# Fitting a nanobody to an Exiguobacterium ATP-binding protein

An arginine stands out at this site as the only contact residue on a helix, in a patch otherwise made of strands and loops. It belongs to an ATP-binding protein from Exiguobacterium, and the binder is a 126-residue nanobody. All structures and outcomes here come from modelling, and none has been checked by experiment.

Target sequence: MGGDHLFFLQMSGTPGSGKSTLAKRIIQHVHAVVIDHDVSKTALLHTLPIGNFSDGEIGKMAYDVDWSLVEYHLSLGQNVILDSPCLYDEMLDKGIAICTKYGATYRYIECRHEDHEEINARLRNRARRPSQIDQVSYENWSKMNAHCKRPTNHPYLQIYTMDNREIPIERIMSYLLKN

Starting nanobody: QVQLQESGGGLVAAGGSLRLSCAASGNIRILLIMGWYRQAPGKERELVASITNDGRTNYADSVKGRFTISRDNAKNTVYLAMASLKPEDTAVYYCAADTINYGGNVPDPLKYADYWGQGTQVTVSS

This is the structural model for those sequences.
């Protein structure tokens, strides 16, 4: 697989922020393994006995599976994309440490979407709904955006991914592949 | 597309103050960062200040403590308040904006900015 450049891309962003869409665009331009947190979590939900574990416990198990797969594929010399929200500082530390261990370049992309345009699109696409929660959903969504973790001591990208017409893929690939 | 329009430049005595404005129009919701550059005659363009859409700011060392960048999301306008002006601040000031924010230890987060204004002249007399 060309050159000696190995990267790990850690992604961040709220549900609906376009992380998976961006990951799919990236692998059209580079060979990389996409590890999807929702895949791991869904497998565990189907396997584990109902009621024995909280949602938080299942999520933690899914992260452990994700990180094991990240490490394995990096050890094989494969580029890896972790398609997962980044909600804890521990996740940043782990991604950076794994990159150091396997000589991979650490990359981080936060997928953002501006509340107003997303909310308008959701409102336009919904039929009439109960009068509850729209304002609360907006506030909760804003809180999740504020809690996304960022690797402030490493270069990272923030990008607006919900406008499919304007994904600047050449600039993103330059970030991923440039030393 | 996005268009940027600067205003507020002019002639001011050393020690004086100015406030530059940059109004954005068009598809402004894709902008994650805006900022100001300046270019003096015979010199390279340099970053002065930047602000992200969530309010994080960055300043060149030469202007820290004298210049303040701010953003009014309701007016889609970014401001540069310039105080204690010096003759070496004389330059054309350009507004820049981008759909990508380069964060972390990045000295020039608008290096590849997609959108630029036409510039406004600031002249500081001795």
């Amino acid at each position: 697989m060309g050159g000696d450049h190995l990267f790990f891309l850690q992604m961040s962003g709220t549900p609906g922020s376009g992380k998976s869409t961006l990951a799919k665009r990236i692998i059209q331009h580079v060979h990389a393994v996409v590890i999807d947190h929702d895949v791991s979590k869904t497998a565990l939900l189907h396997t584990l006995p109902i009621g024995n574990f909280s949602d938080g416990e299942i999520g933690k198990m899914a992260y452990d599976v994700d990180w094991s797969l990240v490490e394995y594929h990096l050890s094989l010399g494969q580029n890896v994309i972790l398609d997962s929200p980044c909600l804890y500082d521990e996740m940043l530390d782990k991604g950076i440490a794994i990159c150091t261990k396997y000589g991979a370049t650490y990359r981080y992309i936060e997928c953002r979407h501006e509340d107003h345009e997303e909310i308008n699109a959701r409102l336009r696409n919904r039929a009439r709904r109960p009068s509850q929660i729209d304002q609360v959903s907006y506030e909760n969504w804003s809180k999740m955006n504020a809690h996304c973790k960022r690797p402030t001591n490493h270069p990272y990208l923030q990008i607006y991914t919900m406008d499919n017409r304007e994904i600047p893929i050449e600039r993103i690939m330059s970030y991923l592949l440039k030393n | 597309q996005v268009q940027l329009q600067e205003s507020g430049g002019g002639l001011v005595a050393a020690g004086g103050s100015l406030r530059l404005s940059c109004a954005a129009s068009g598809n402004i919701r894709i902008l994650l960062i805006m900022g100001w550059y300046r270019q003096a005659p015979g010199k390279e363009r340099e970053l002065v200040a930047s602000i992200t859409n969530d309010g994080r700011t960055n300043y060149a060392d030469s202007v820290k403590g004298r210049f303040t960048i701010s953003r009014d999301n309701a007016k889609n306008t970014v401001y540069l308040a310039m105080a204690s002006l010096k003759p070496e601040d004389t330059a054309v000031y350009y507004c820049a904006a981008d759909t990508i924010n380069y964060g972390g230890n990045v000295p020039d987060p608008l290096k590849y900015a997609d959108y630029w204004g036409q510039g406004t002249q600031v002249t500081v007399s001795s």

Numbering runs sequentially along each chain and follows no antibody scheme. The arginine is target R171, which forms salt bridges with binder D98 and D114. The nanobody's CDR3 loop lies along the target strand from Y156 to Y160, CDR1 rests against its Y160 end, and CDR2 sits near target E114 and R150.

Each variant is built on, and compared with, the best design so far, called the template. Swapped positions always belong to the binder.

## N105T and V106T

Swapping N to T at position 105 and V to T at position 106, both in CDR3, leaves the prediction essentially unchanged. T105 settles against target N153 and H154, which N105 only grazes, and makes a backbone hydrogen bond with H154. T106 loosens valine's contact with target P155. The effects may cancel, and the template stays.

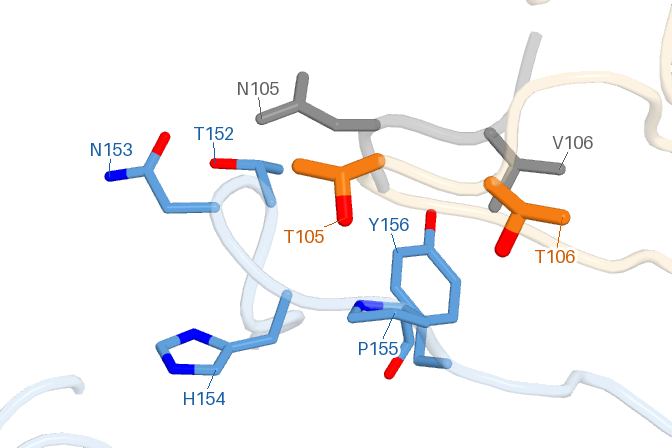
N105T and V106T beside target T152 to Y156, with old side chains gray, new ones orange and target residues blue. Here and below, any dashes link polar atoms that lie close in one sampled model; some don't hold up in repeat predictions, and the text doesn't count them.

## N101H and G103W

N to H at position 101 with G to W at position 103 is strongly disfavored by the calculation. In the template, N101 and G103 pair with the backbone of target Q158 and Y156, much like neighboring strands in a sheet. The variant has no reliable bound model. Bulkier side chains may disrupt the pairing, though either swap could be responsible.

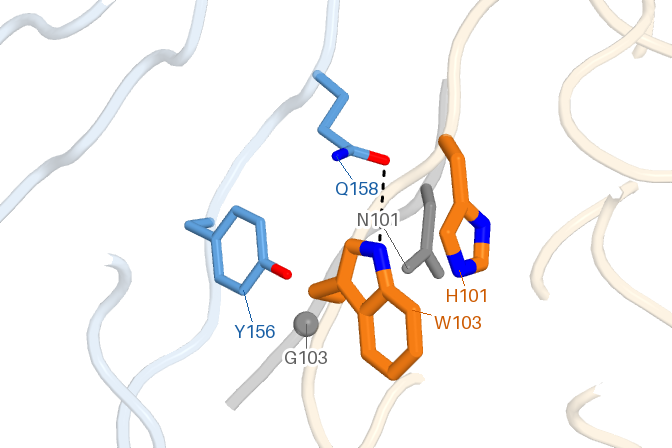
N101H and G103W near target Y156 and Q158.

## Y102R

Changing Y to R at position 102 gives a predicted loss. Tyrosine lies against target L157 and hydrogen-bonds to target R171. Arginine keeps the first contact but drops the second, and its positive charge is probably a poor neighbor for R171.

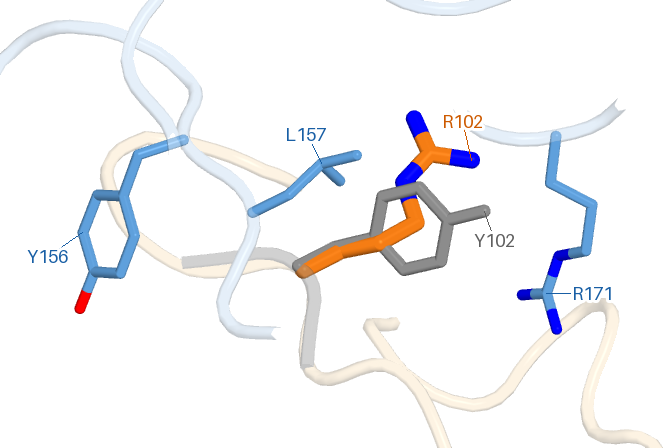
Y102R with target Y156, L157 and R171.

## Y102K

Y to K at position 102 brings a large predicted loss. No dependable complex emerges, so there are no new contacts to read. Like arginine, lysine replaces the aromatic ring with a flexible, positive side chain, but why it fares worse is unclear.

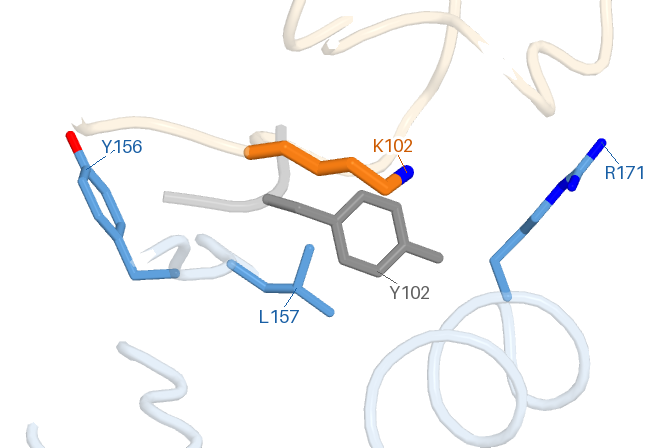
Y102K with target Y156, L157 and R171.

## I100A and Y102G

The calculation strongly disfavors I to A at position 100 together with Y to G at position 102. I100 nestles among target L157, I159, P168 and R171, with Y102 also covering L157. Trimming both removes much of the nonpolar surface facing this patch, which plausibly explains why the binder finds no convincing placement. The cost of I100A alone is unknown.

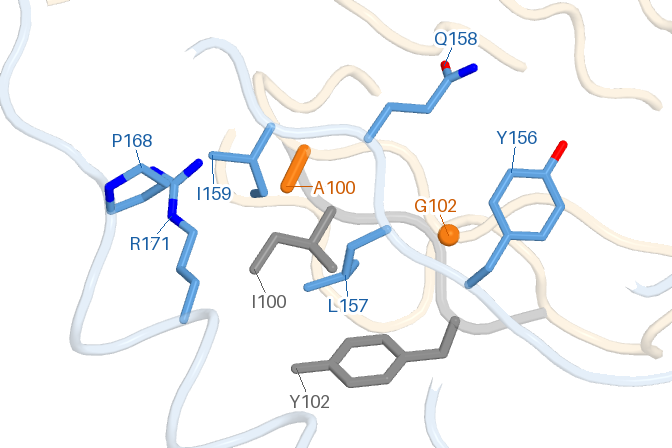
I100A and Y102G facing target L157, I159, P168 and R171.

## G104P and Y112D

A predicted loss follows G to P at position 104 combined with Y to D at position 112, both in CDR3. Proline presses on target Y156, which glycine only skims, and binder Y102 gains a backbone hydrogen bond there, while binder V106 loses its hold on target P155. D112 retains tyrosine's backbone hydrogen bond to target R171 without adding a salt bridge. These contacts do not clearly explain the loss or single out either swap.

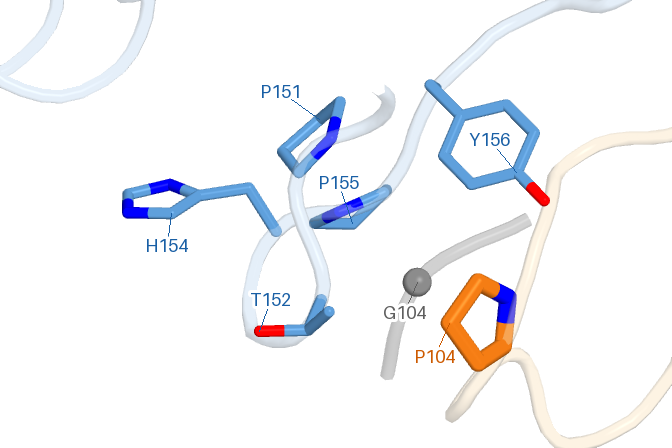
G104P beside target P151, T152, H154, P155 and Y156.

## N101D

On its own, N to D at position 101 is heavily disfavored by the calculation. Besides its backbone pairing, N101 nestles against target Q158 and makes a further hydrogen bond to it. Aspartate has nearly the same shape, yet yields no trustworthy complex. It is charged and lacks the amide's hydrogen-bond donor, suggesting that chemistry matters here as well as size.

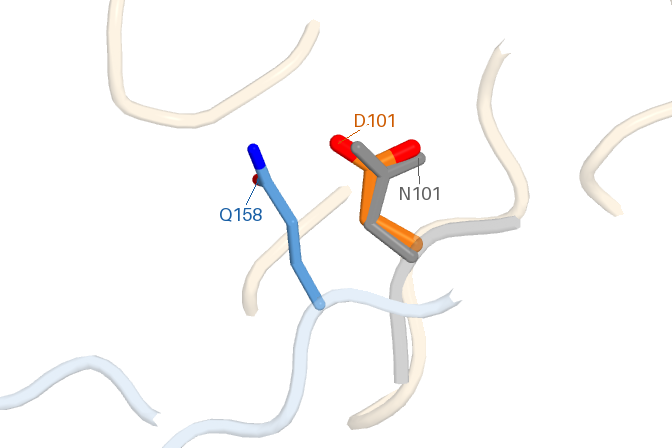
N101D next to target Q158.

## G104Y

Swapping G to Y at position 104 produces a large predicted loss. Glycine lightly brushes target P151, T152 and H154 to Y156, and with tyrosine the binding arrangement becomes uncertain. The loop may need glycine's small size or its freedom to adopt unusual backbone angles.

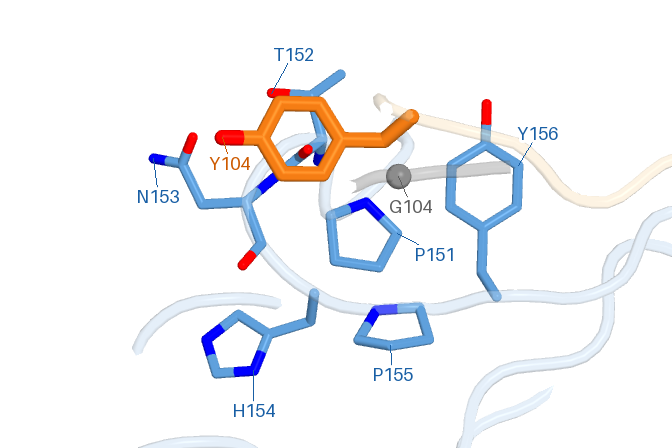
G104Y laid onto the earlier design's pose, near target P151 to Y156.

## N101Q and V106P

N to Q at position 101 with V to P at position 106 is also a large predicted loss. The template's contacts with target Q158 and P155 give way to an unreliable model. Glutamine keeps the amide but may hold it too far out, while proline restricts the backbone. Either could do the damage.

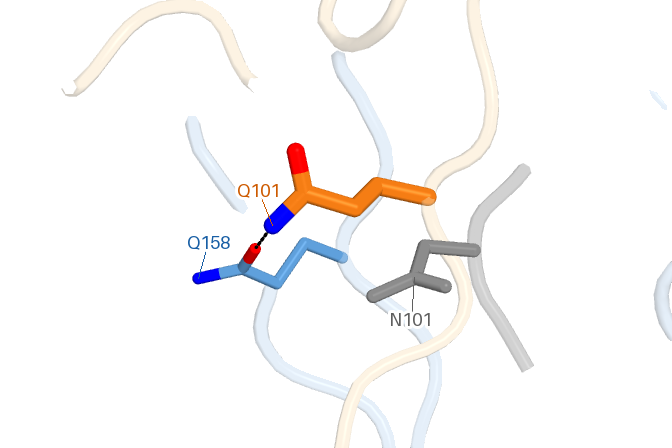
N101Q next to target Q158.

## N101Q and G103F

Pairing N to Q at position 101 with G to F at position 103 is sharply disfavored by the calculation. Both swaps enlarge residues that pair with the target strand at Q158 and Y156, and no credible complex results. Their effects cannot be separated, but every variant that replaces N101 has fared badly.

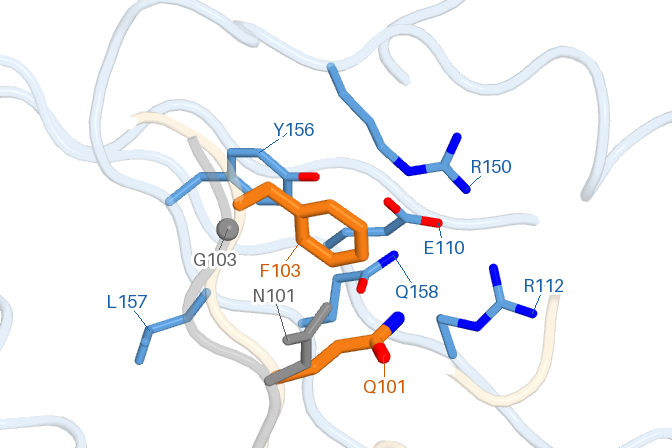
N101Q and G103F laid onto the earlier design's pose, near target R112, R150 and Y156 to Q158.

## I30G

Changing I to G at position 30, in CDR1, gives a predicted gain. Isoleucine's contact with target Y160 mostly disappears, as does binder V106's with target P155, but binder R29 forms salt bridges with target D115 and E118. Glycine may let the loop rearrange to a neighbor's advantage. This variant becomes the template.

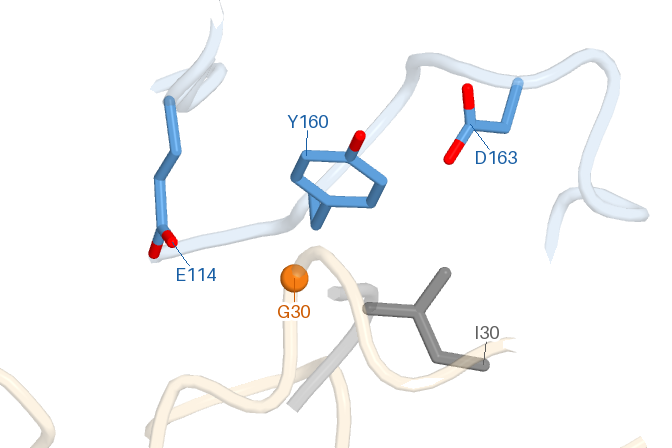
I30G near target E114, Y160 and D163.

## N53D and D54E

The calculation favors N to D at position 53 together with D to E at position 54, in CDR2. D53 trades a hydrogen bond to target E114 for a salt bridge with target R112. Whereas D54 has no steady partner, the longer E54 bridges to target R112 and R150. Matching these arginines seems to outweigh E54's proximity to the acidic target E110 and the loss of binder R29's bridge to E118. Both swaps are carried forward.

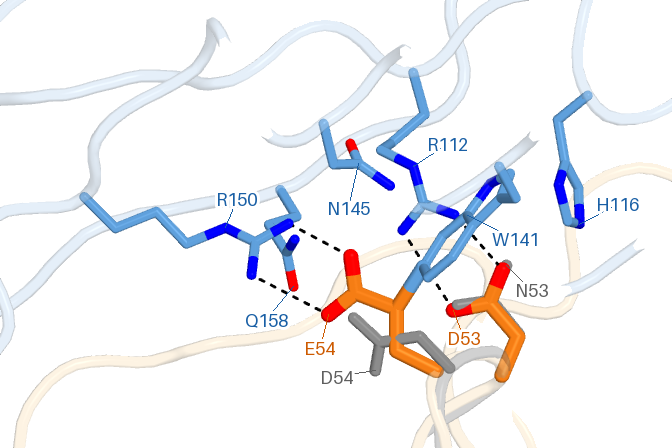
N53D and D54E near target R112 and R150, with the old binder laid onto the new pose.

## E54F

E to F at position 54 results in a predicted loss. Phenylalanine finds contacts with target W141 and N145 but gives up the salt bridges to target R112 and R150. Charge pairing appears to be worth more here than aromatic packing, and E54 stays.

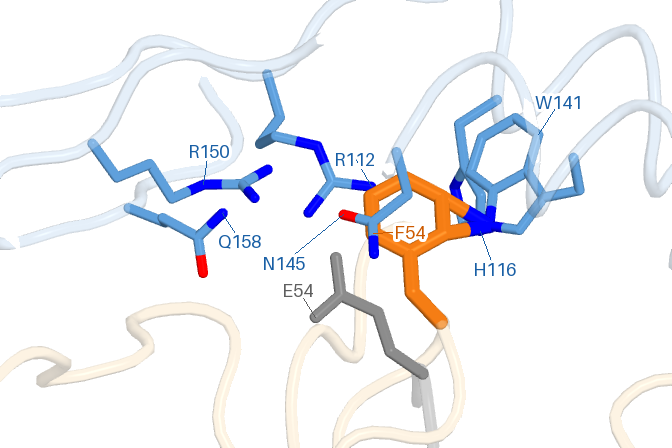
E54F among target R112, W141, N145 and R150.

## L32S

Swapping L to S at position 32, in CDR1, is strongly disfavored by the calculation. Leucine sits against target R112, Q158 and I159, whereas serine touches Y160 instead. Binder D53 also picks up contacts with Y160, hinting at a shifted interface. A small polar side chain probably cannot fill the space that leucine occupies.

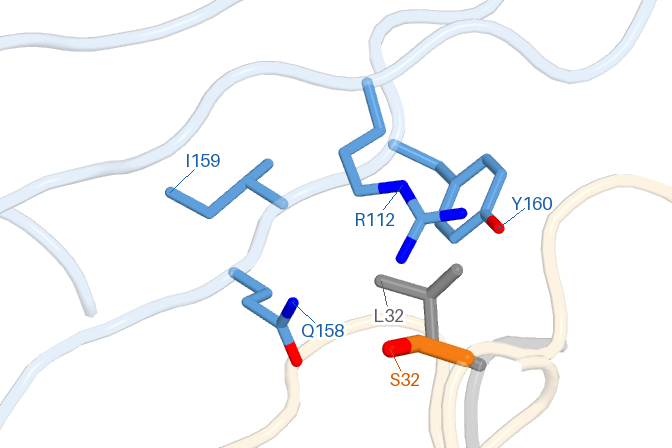
L32S with target R112, Q158, I159 and Y160.

## R29S and G103T

R to S at position 29 with G to T at position 103 leads to a large predicted loss. In the current template, R29 leans on target Y160 and G103 pairs with the backbone of target Y156. The variant has no well-defined placement. Shortening one side chain and adding a branched one could each contribute.

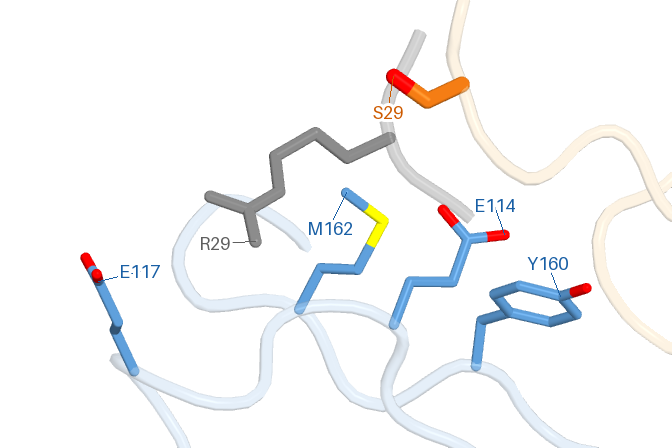
R29S near target E114, E117, Y160 and M162.

## G104R

The calculation heavily disfavors G to R at position 104. Of glycine's light contacts along target T152 and H154 to Y156, arginine keeps only the one with Y156. Binder R29 gains contact with target D115, but not enough to compensate. Together with the tyrosine and proline variants, this suggests that the loop works best without a side chain here.

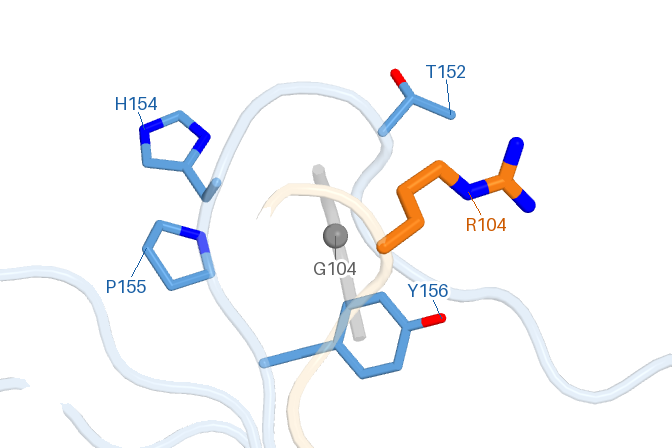
G104R beside target T152, H154, P155 and Y156.

## G103I

G to I at position 103 is a predicted loss. Isoleucine preserves the backbone hydrogen bond to target Y156 and adds packing against Y156 and Q158, so the contacts alone do not explain the result. Backbone strain is one possibility, and it would fit the losses in the paired variants with W, F or T here.

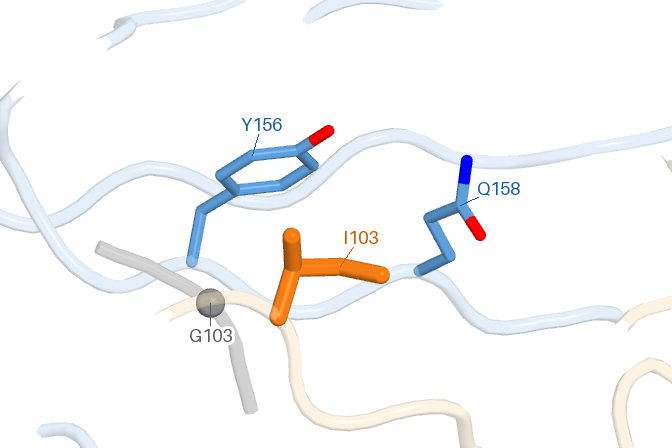
G103I against target Y156 and Q158.

## I28V and Y112E

I to V at position 28, in CDR1, with Y to E at position 112 is favored by the calculation. Neither residue at position 28 steadily touches the target. Binder Y112 only grazes target R171 in this template, whereas E112 makes a backbone hydrogen bond and a salt bridge with it. Glutamate's longer reach may supply the bridge that aspartate missed earlier, though neither swap is tested alone. Both enter the template.

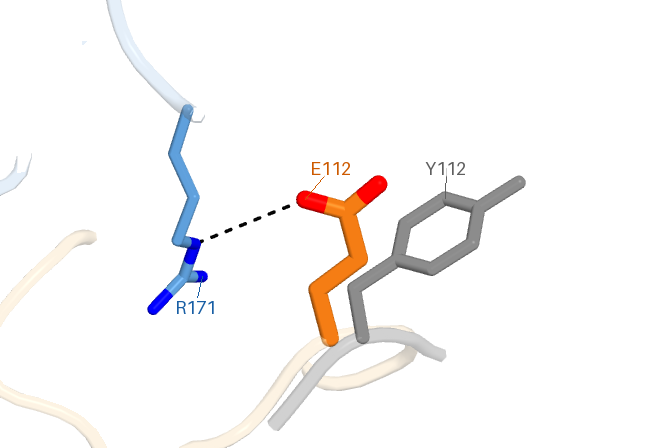
Y112E beside target R171.

## What this target wants from a binder

The last template is the best design overall, a large predicted gain over the start, with a confidently modelled interface. It carries I to V at position 28, I to G at 30, N to D at 53, D to E at 54 and Y to E at 112.

Final nanobody: QVQLQESGGGLVAAGGSLRLSCAASGNVRGLLIMGWYRQAPGKERELVASITDEGRTNYADSVKGRFTISRDNAKNTVYLAMASLKPEDTAVYYCAADTINYGGNVPDPLKEADYWGQGTQVTVSS

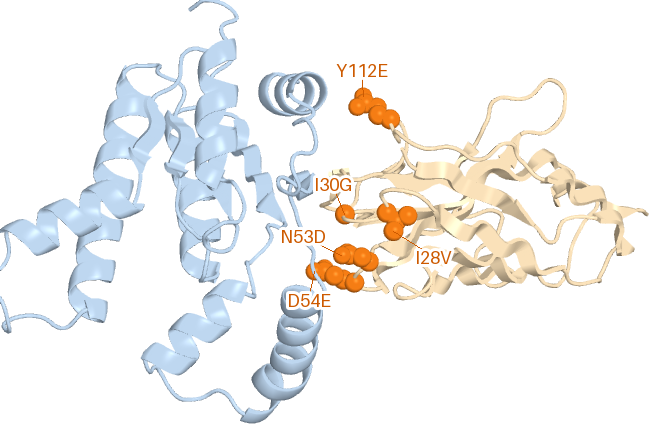
The final complex, with the target pale blue, the binder pale orange and side chains that differ from the start as orange spheres.

The predictions favor a CDR3 that pairs with the target strand, with binder T99, N101 and G103 bonding to the backbone of target Y160, Q158 and Y156. They prefer asparagine at 101 and glycine at 103 and 104. Nonpolar contact comes from binder L32 against target R112, Q158 and I159, and from binder I100 and Y102 around target L157.

Around this core, the predictions favor acidic side chains facing the target's arginines: binder D53 and E54 toward R112, E54 also toward R150, and binder D98, E112 and D114 around R171. In CDR1 they prefer glycine at 30, and in the final model binder N27 and R29 hydrogen-bond to target R165.

The changes to avoid, by these predictions, are a positive charge at 102, any replacement tried at 101, added side chains at 103 or 104, a small polar residue at 32, and an aromatic ring in place of the acid at 54.